# Designing a minibinder for a SpoIIIAH-like protein

How does a small protein grip a surface that is partly greasy, partly polar and dotted with charges? Hydrophobic groups need snug neighbours, while polar groups need partners to replace the water they lose. A helical face of the SpoIIIAH-like family protein from Caldicellulosiruptor naganoensis poses this problem to an 87-residue minibinder.

Target sequence: MEVSKQVDTGGENVLDEIKLRREIERSKEINALKNLRDEKADEDSRKLIDKKISEIVDNTNKEMICENVFSSKGIGDCTVLFSGDIVYVITQKKLSKQQVIQIQSTVMNVFRVKIDRIRITSSSQ

Starting binder: MSEEVKEVIEEAEEVLDEYDVDGEDFDNEDNEDMIQQQLSALESGDIEAVAEFLSVLIEFLKDSDDEEDEKFILGVIKKLVKALLEQ

Predicted structure:
């Protein structure tokens, strides 16, 4: 155990910590699915597991694409999480109305979700 | 086109008339990427999603008291209404 999880908040962006946790959780989930796949004898079960793994990878890529777009547009550092058919956009800055609209449009385009599936939250507000 | 989408388009047209949009230049590099994103959604058949976005733009406009924000939003509304009517 080490205080690295707790120390990271002293000089690092909380968003970077959330992104690290996402990567760890996704890697653990994929590994668990791979182990389950190895235990299944029937082809249909293996195909369903492979589909789930692909979905996790695809969703993670979409999260990263959105984060890169927001950074390139000057919106700033954001963390994007897709869970439960909801896309969460987490920022530490107060957003202008134009920036909120840009986030919504980008998420709708990348994830192909309706706007009611988007949650924008500021951890510093 | 659903009745909900038609209602949103009618509301957007009323807003464009109220703000007298016809006489203004709404070209803005800051909103062009957003317009293209929504036009791409229309090409993919996501008409209801674009109409929902349009409804949110109208609400942001009603809450705005900043002329630059209003011009940004009105520019997007004008382009999206035009695109939706051409569907």
């Amino acid at each position: 155990m080490e205080v690295s999880k707790q120390v990271d908040t002293g000089g690092e962006n909380v968003l970077d910590e959330i992104k690290l946790r996402r990567e760890i959780e996704r890697s653990k989930e994929i590994n668990a699915l791979k182990n389950l796949r190895d235990e299944k004898a029937d082809e249909d079960s293996r195909k369903l597991i492979d589909k789930k793994i692909s979905e996790i990878v695809d969703n993670t890529n979409k999260e990263m694409i959105c984060e890169n777009v927001f950074s390139s547009k000057g919106i700033g550092d954001c963390t994007v999480l897709f869970s439960g058919d909801i896309v969460y956009v987490i920022t530490q800055k107060k957003l202008s109305k134009q920036q909120v609209i840009q986030i919504q449009s980008t998420v709708m385009n990348v994830f192909r979700v309706k706007i009611d599936r988007i949650r924008i939250t500021s951890s510093s507000q | 086109m659903s009745e909900e989408v038609k209602e949103v388009i009618e509301e957007a047209e009323e807003v464009l008339d109220e703000y007298d949009v016809d006489g203004e230049d709404f070209d803005n590099e800051d909103n062009e990427d957003m317009i293209q994103q929504q036009l791409s959604a229309l090409e993919s058949g996501d008409i209801e999603a674009v109409a929902e976005f349009l409804s949110v733009l109208i609400e942001f406009l009603k809450d705005s008291d900043d002329e630059e924000d209003e011009k940004f939003i009105l520019g997007v509304i004008k382009k999206l209404v035009k695109a939706l009517l051409e569907q």

All structures and binding outcomes here are computed predictions, with no measurements behind them. Each design is made from, and compared with, the working design, meaning the best one so far.

## The contact face of helices 3 and 4

What happens when binder Phe60 to Met, in helix 3, is combined with Ser64 to Ile in the following loop?

Result: The design is predicted to bind much more weakly. Phe60 lies against target Val100 and Ile101, while Ser64 only grazes target Lys97. The new complex cannot be modelled reliably. Trading a broad ring for a flexible chain may loosen the fit, but either mutation could be responsible, and neither is kept.

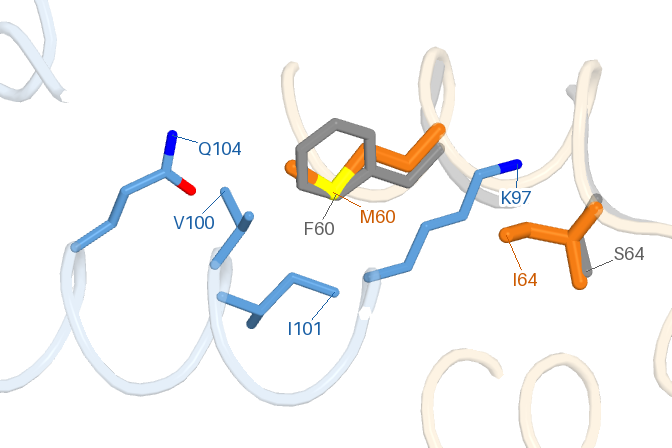
Phe60 to Met and Ser64 to Ile, overlaid on the earlier pose near target Lys97, Val100, Ile101 and Gln104, with old side chains gray, new ones orange and target residues blue. These views use one predicted model apiece and draw its polar contacts as dashes; a bond that most other predictions lack is treated as absent in the text.

How does binder Ile73 to Leu, in helix 4, fare?

Result: This mutation is predicted to be damaging. Ile73 rests on target Ile101, and with leucine the binder's placement becomes uncertain. The two isomers branch at different carbons, so shape probably matters here as well as hydrophobicity. Isoleucine stays.

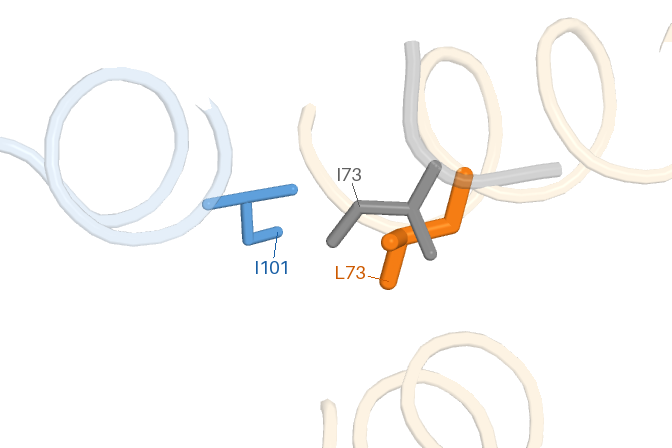
Ile73 to Leu beside target Ile101.

## Helix 2 and its neighbours

What about binder Gln37 to Leu, in helix 2, together with Phe60 to Val?

Result: The pair is predicted to be highly damaging and is dropped. Gln37 hydrogen-bonds with target Ser105, Thr106 and Asn109, and Phe60 covers target Val100 and Ile101. No dependable pose emerges. Leucine's side chain cannot hydrogen-bond and valine has less reach than phenylalanine, so both are plausible causes.

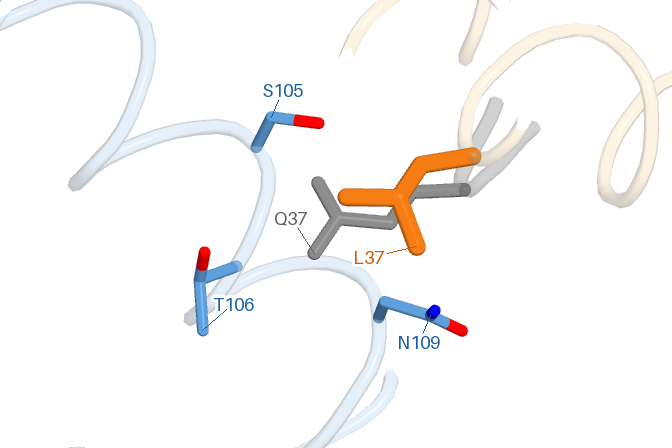
Gln37 to Leu near target Ser105, Thr106 and Asn109.

What does binder Asp33 to Asn, in helix 2, do?

Result: Binding is predicted to be much weaker, with no trustworthy arrangement of the complex. Asp33 forms a salt bridge with target Lys73. Asparagine is similar in size but neutral, so it presumably gives up that attraction without adding anything. It is not kept.

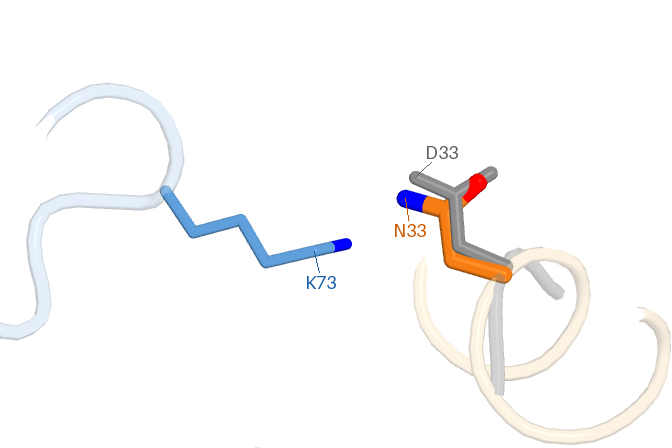
Asp33 to Asn, overlaid on the earlier pose beside target Lys73.

And binder Asp33 to Tyr?

Result: This design is predicted to bind more tightly. The salt bridge gives way to a ring lying against target Val69 and Lys73, although binder Glu52 loses touch with target Ile115. Lysine has a hydrocarbon stem beneath its charge, and tyrosine may exploit that surface in a way asparagine cannot. Tyr33 enters the working design.

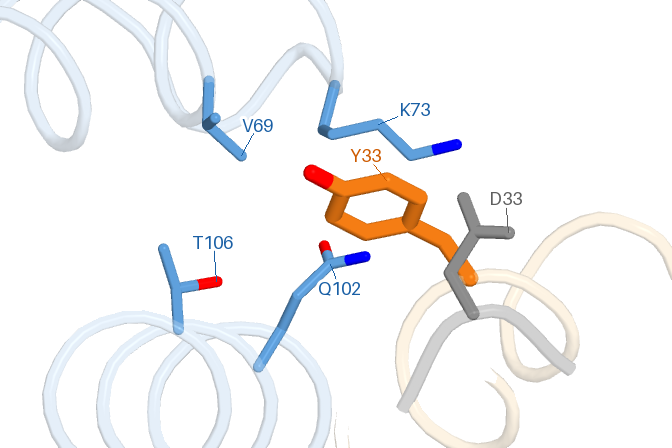
Asp33 to Tyr among target Val69, Lys73, Gln102 and Thr106.

What follows from binder Glu11 to Arg, in helix 1, along with Gln37 to Glu?

Result: Together they are predicted to be advantageous, and both are carried forward. Position 11 has no lasting target contact before or after. Glu37 keeps hydrogen bonds to target Ser105 and Thr106 and adds one to Gln102, while the backbone bond to Asn109 disappears. A carboxylate accepts hydrogen bonds well, which may help, but the paired mutations cannot be credited separately.

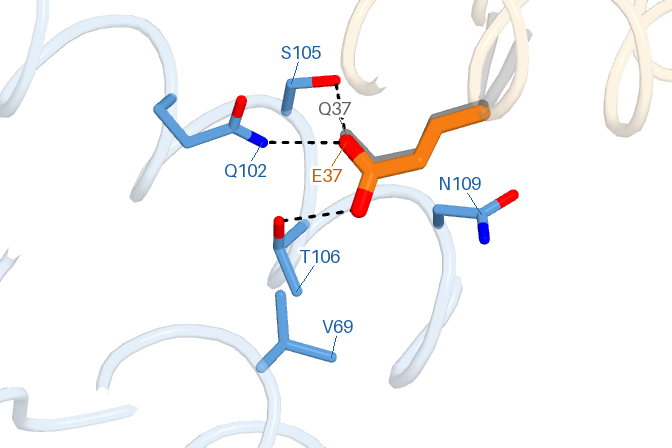
Gln37 to Glu near target Val69, Gln102, Ser105, Thr106 and Asn109.

With those in place, what is the effect of binder Tyr33 to Asp?

Result: The reversal is predicted to be very damaging. Asp33 touches target Lys73 but lacks the ring's contact with Val69, and its original salt bridge does not return. Binder Glu37 pairs with that lysine instead and loses its bond to target Gln102. The two acids may be competing for one partner. Tyr33 remains.

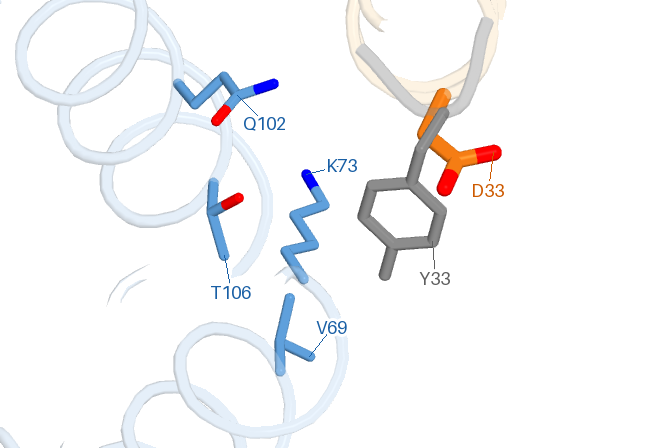
Tyr33 to Asp among target Val69, Lys73, Gln102 and Thr106.

Further along helix 2, how does binder Ala41 to Leu perform?

Result: Tighter binding is predicted, and Leu41 joins the working design. Alanine only brushes target Asn109, whereas leucine reaches Met108, Asn109 and Arg112, probably filling unused space. Binder Ser40 and Ser44 gain hydrogen bonds to target Arg112, and binder Met34 gains contact with target Ser105. The links from binder Asp46 to target Arg112 and from binder Glu37 to target Gln102 are lost.

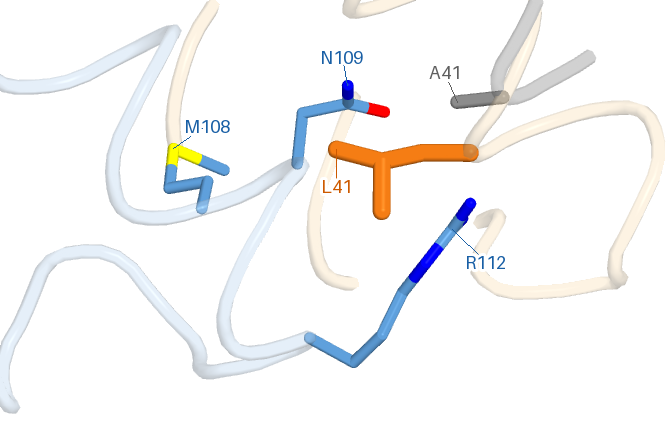
Ala41 to Leu beside target Met108, Asn109 and Arg112.

What comes of binder Gln38 to His, in the same helix?

Result: The design is predicted to bind far more weakly and has no reliable pose. Gln38 hydrogen-bonds to target Ser105. Histidine can form such bonds too, but its rigid ring may not put a nitrogen where the flexible glutamine reaches. Gln38 stays.

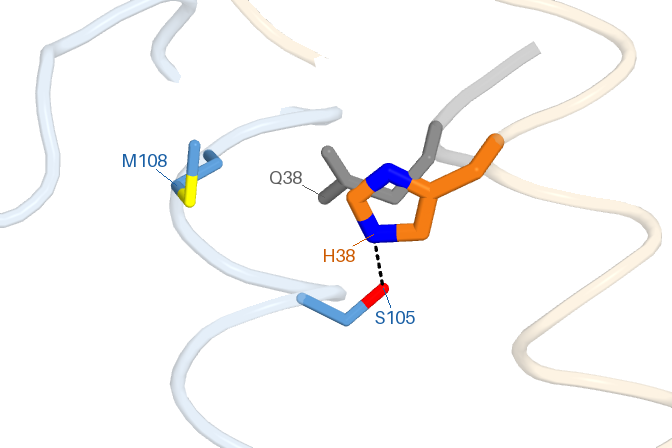
Gln38 to His near target Ser105 and Met108.

## The near end of helix 3

How does the complex respond to binder Glu48 to Lys?

Result: The charge reversal is predicted to be tolerated, with little change. Glu48 forms a salt bridge with target Lys114, while Lys48 finds no stable partner. A new bridge between binder Asp30 and target Lys73 may compensate, or the original pair may simply contribute little. The working design keeps Glu48.

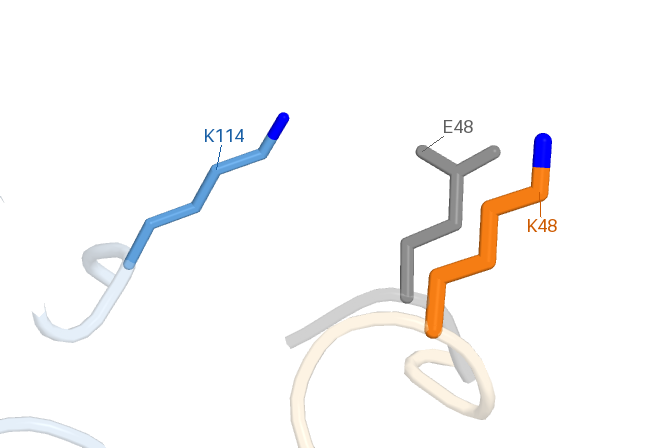
Glu48 to Lys beside target Lys114.

What about binder Phe53 to Asn, a little further along?

Result: Here the prediction is much weaker binding, and the complex cannot be placed with confidence. Phe53 spans target Ile101, Ser105 and Met108. A small polar amide probably cannot cover this largely hydrophobic patch, so phenylalanine is retained.

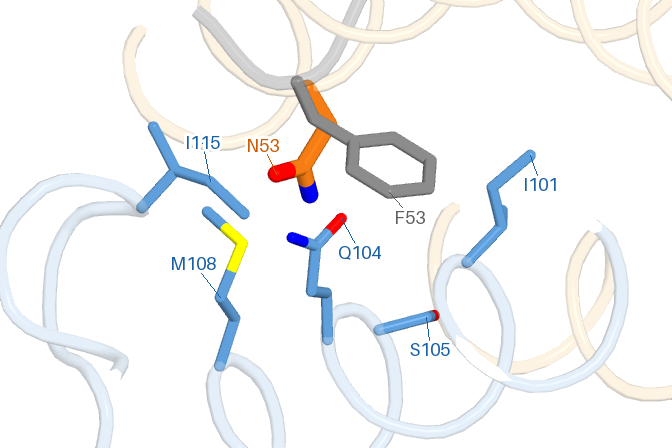
Phe53 to Asn among target Ile101, Gln104, Ser105, Met108 and Ile115.

## Around target Gln98, Gln102 and Ser105

What happens with binder Asp30 to Thr and Glu37 to Arg, both in helix 2?

Result: The combination is predicted to be severely damaging and is discarded. Asp30 scarcely meets target Gln102, but Glu37 hydrogen-bonds to target Ser105 and Thr106 and lies against Asn109. No convincing pose is found. A long, positive arginine could disrupt that network, particularly near target Lys73, though the threonine may also contribute.

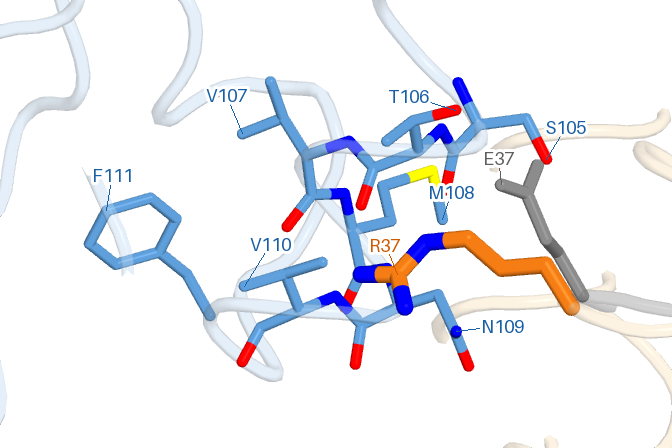
Glu37 to Arg, overlaid on the earlier pose along target residues Ser105 through Phe111.

In helix 4, how does binder Asp69 to Ala fare?

Result: This design is predicted to bind much more weakly, without a well-defined pose. Asp69 hydrogen-bonds to target Gln98, which alanine's methyl group cannot do. That bond may help position helix 4, and Asp69 is kept.

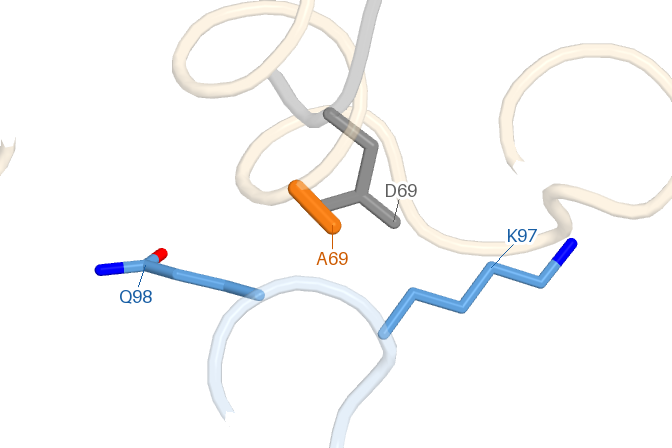
Asp69 to Ala near target Lys97 and Gln98.

Back in helix 2, what does binder Met34 to Val do?

Result: The mutation is predicted to be advantageous and is carried forward. Valine touches the same target residues as methionine: Ile101, Gln102 and Ser105. At target Arg112, binder Asp46 regains its salt bridge while binder Ser40 loses its hydrogen bond. These contacts do not clearly explain the gain, although a compact side chain may seat the helix better.

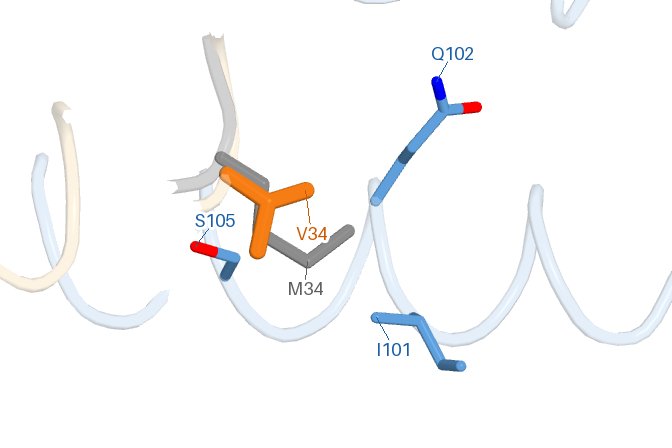
Met34 to Val beside target Ile101, Gln102 and Ser105.

And binder Val34 to Trp?

Result: Much weaker binding is predicted. Tryptophan leaves target Ile101 and lies against Val69, Lys73, Gln102 and Thr106, with a backbone hydrogen bond to Ser105. Binder Asp30 loses its backbone bond to target Gln102, and binder Glu37 no longer nestles against target Ser105. The ring seems too bulky for valine's place, so touching more residues brings no benefit. Val34 stays.

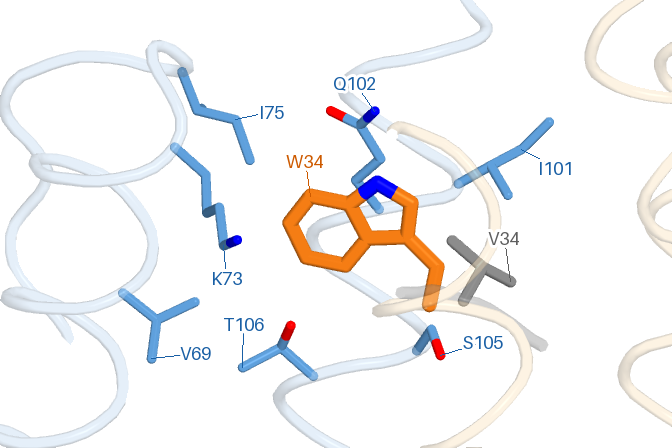
Val34 to Trp among target Val69, Lys73, Ile75, Ile101, Gln102, Ser105 and Thr106.

## Around the rim of the interface

What is the effect of binder Ala51 to Gly, in helix 3?

Result: It is predicted to be tolerated, leaving binding about the same. Neither residue keeps any contact with the target, which probably explains this, though neighbouring binder Glu52 gains a salt bridge to target Lys114. The working design retains alanine.

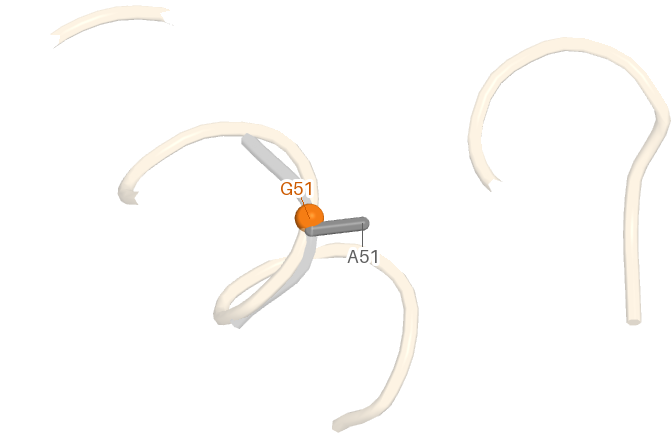
Ala51 to Gly, with no target residue close enough to be drawn.

What about binder Phe72 to Asp, in helix 4?

Result: This mutation is predicted to be strongly damaging and is not adopted. Phe72 contacts target Gln98 and Ile101, whereas aspartate reaches only Gln98. Binder Phe60 loses a backbone bond to target Lys97, and contacts shift along helix 2, where binder Asn31 now bonds to target Gln98. Replacing hydrophobic cover beside Ile101 with a charge probably outweighs such gains.

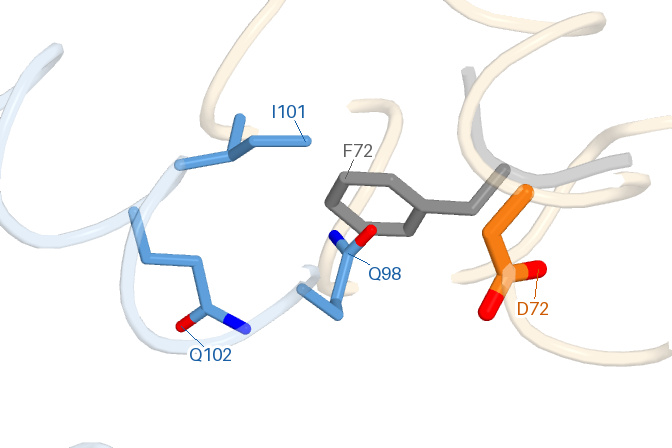
Phe72 to Asp near target Gln98, Ile101 and Gln102.

How does binder Ser44 to Gln, at the end of helix 2, turn out?

Result: Predicted binding is essentially unchanged. Glutamine preserves the hydrogen bond to target Arg112 and also leans against it, but binder Leu41 loses contact with that arginine. One contact seems to replace another, and Ser44 stays.

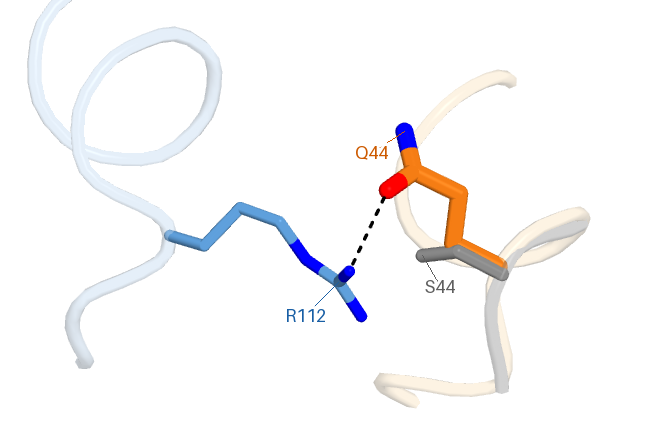
Ser44 to Gln beside target Arg112.

## What this target wants from a binder

The best design overall carries Glu11 to Arg, Asp33 to Tyr, Met34 to Val, Gln37 to Glu and Ala41 to Leu. It is predicted to bind much more tightly than the starting binder, with a confidently modelled interface.

Final binder: MSEEVKEVIERAEEVLDEYDVDGEDFDNEDNEYVIQEQLSLLESGDIEAVAEFLSVLIEFLKDSDDEEDEKFILGVIKKLVKALLEQ

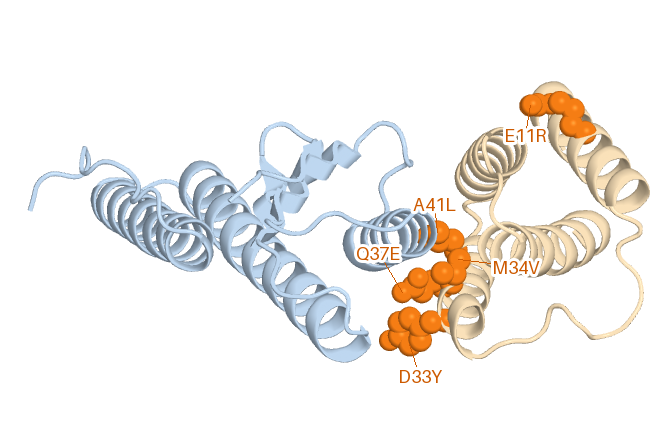
The whole final complex, with the target pale blue, the binder pale orange and side chains that differ from the start shown as orange spheres.

The predictions favor a well-fitted hydrophobic cover over target Ile101, supplied by binder Val34, Phe53, Leu57, Phe60, Phe72 and Ile73. They support rings at 53 and 72, a compact side chain at 34 and isoleucine over leucine at 73. Phe60 also looks worth keeping, though it is only ever changed alongside another residue. Beside this core, they favor binder Tyr33 against target Lys73 and binder Leu41 against target Met108, Asn109 and Arg112.

The favored polar partners are binder Gln38 for target Ser105 and binder Asp69 for target Gln98. Binder Glu37 bonds to target Ser105 and Thr106 and pairs with Lys73 in the final model, although its own contribution is not isolated. Binder positions 44, 48 and 51 appear more forgiving.

The predictions argue against small polar or charged replacements for the rings at 33, 53 and 72, excess bulk at 34, histidine at 38 and alanine at 69. Less certainly, they discourage leucine or arginine at 37.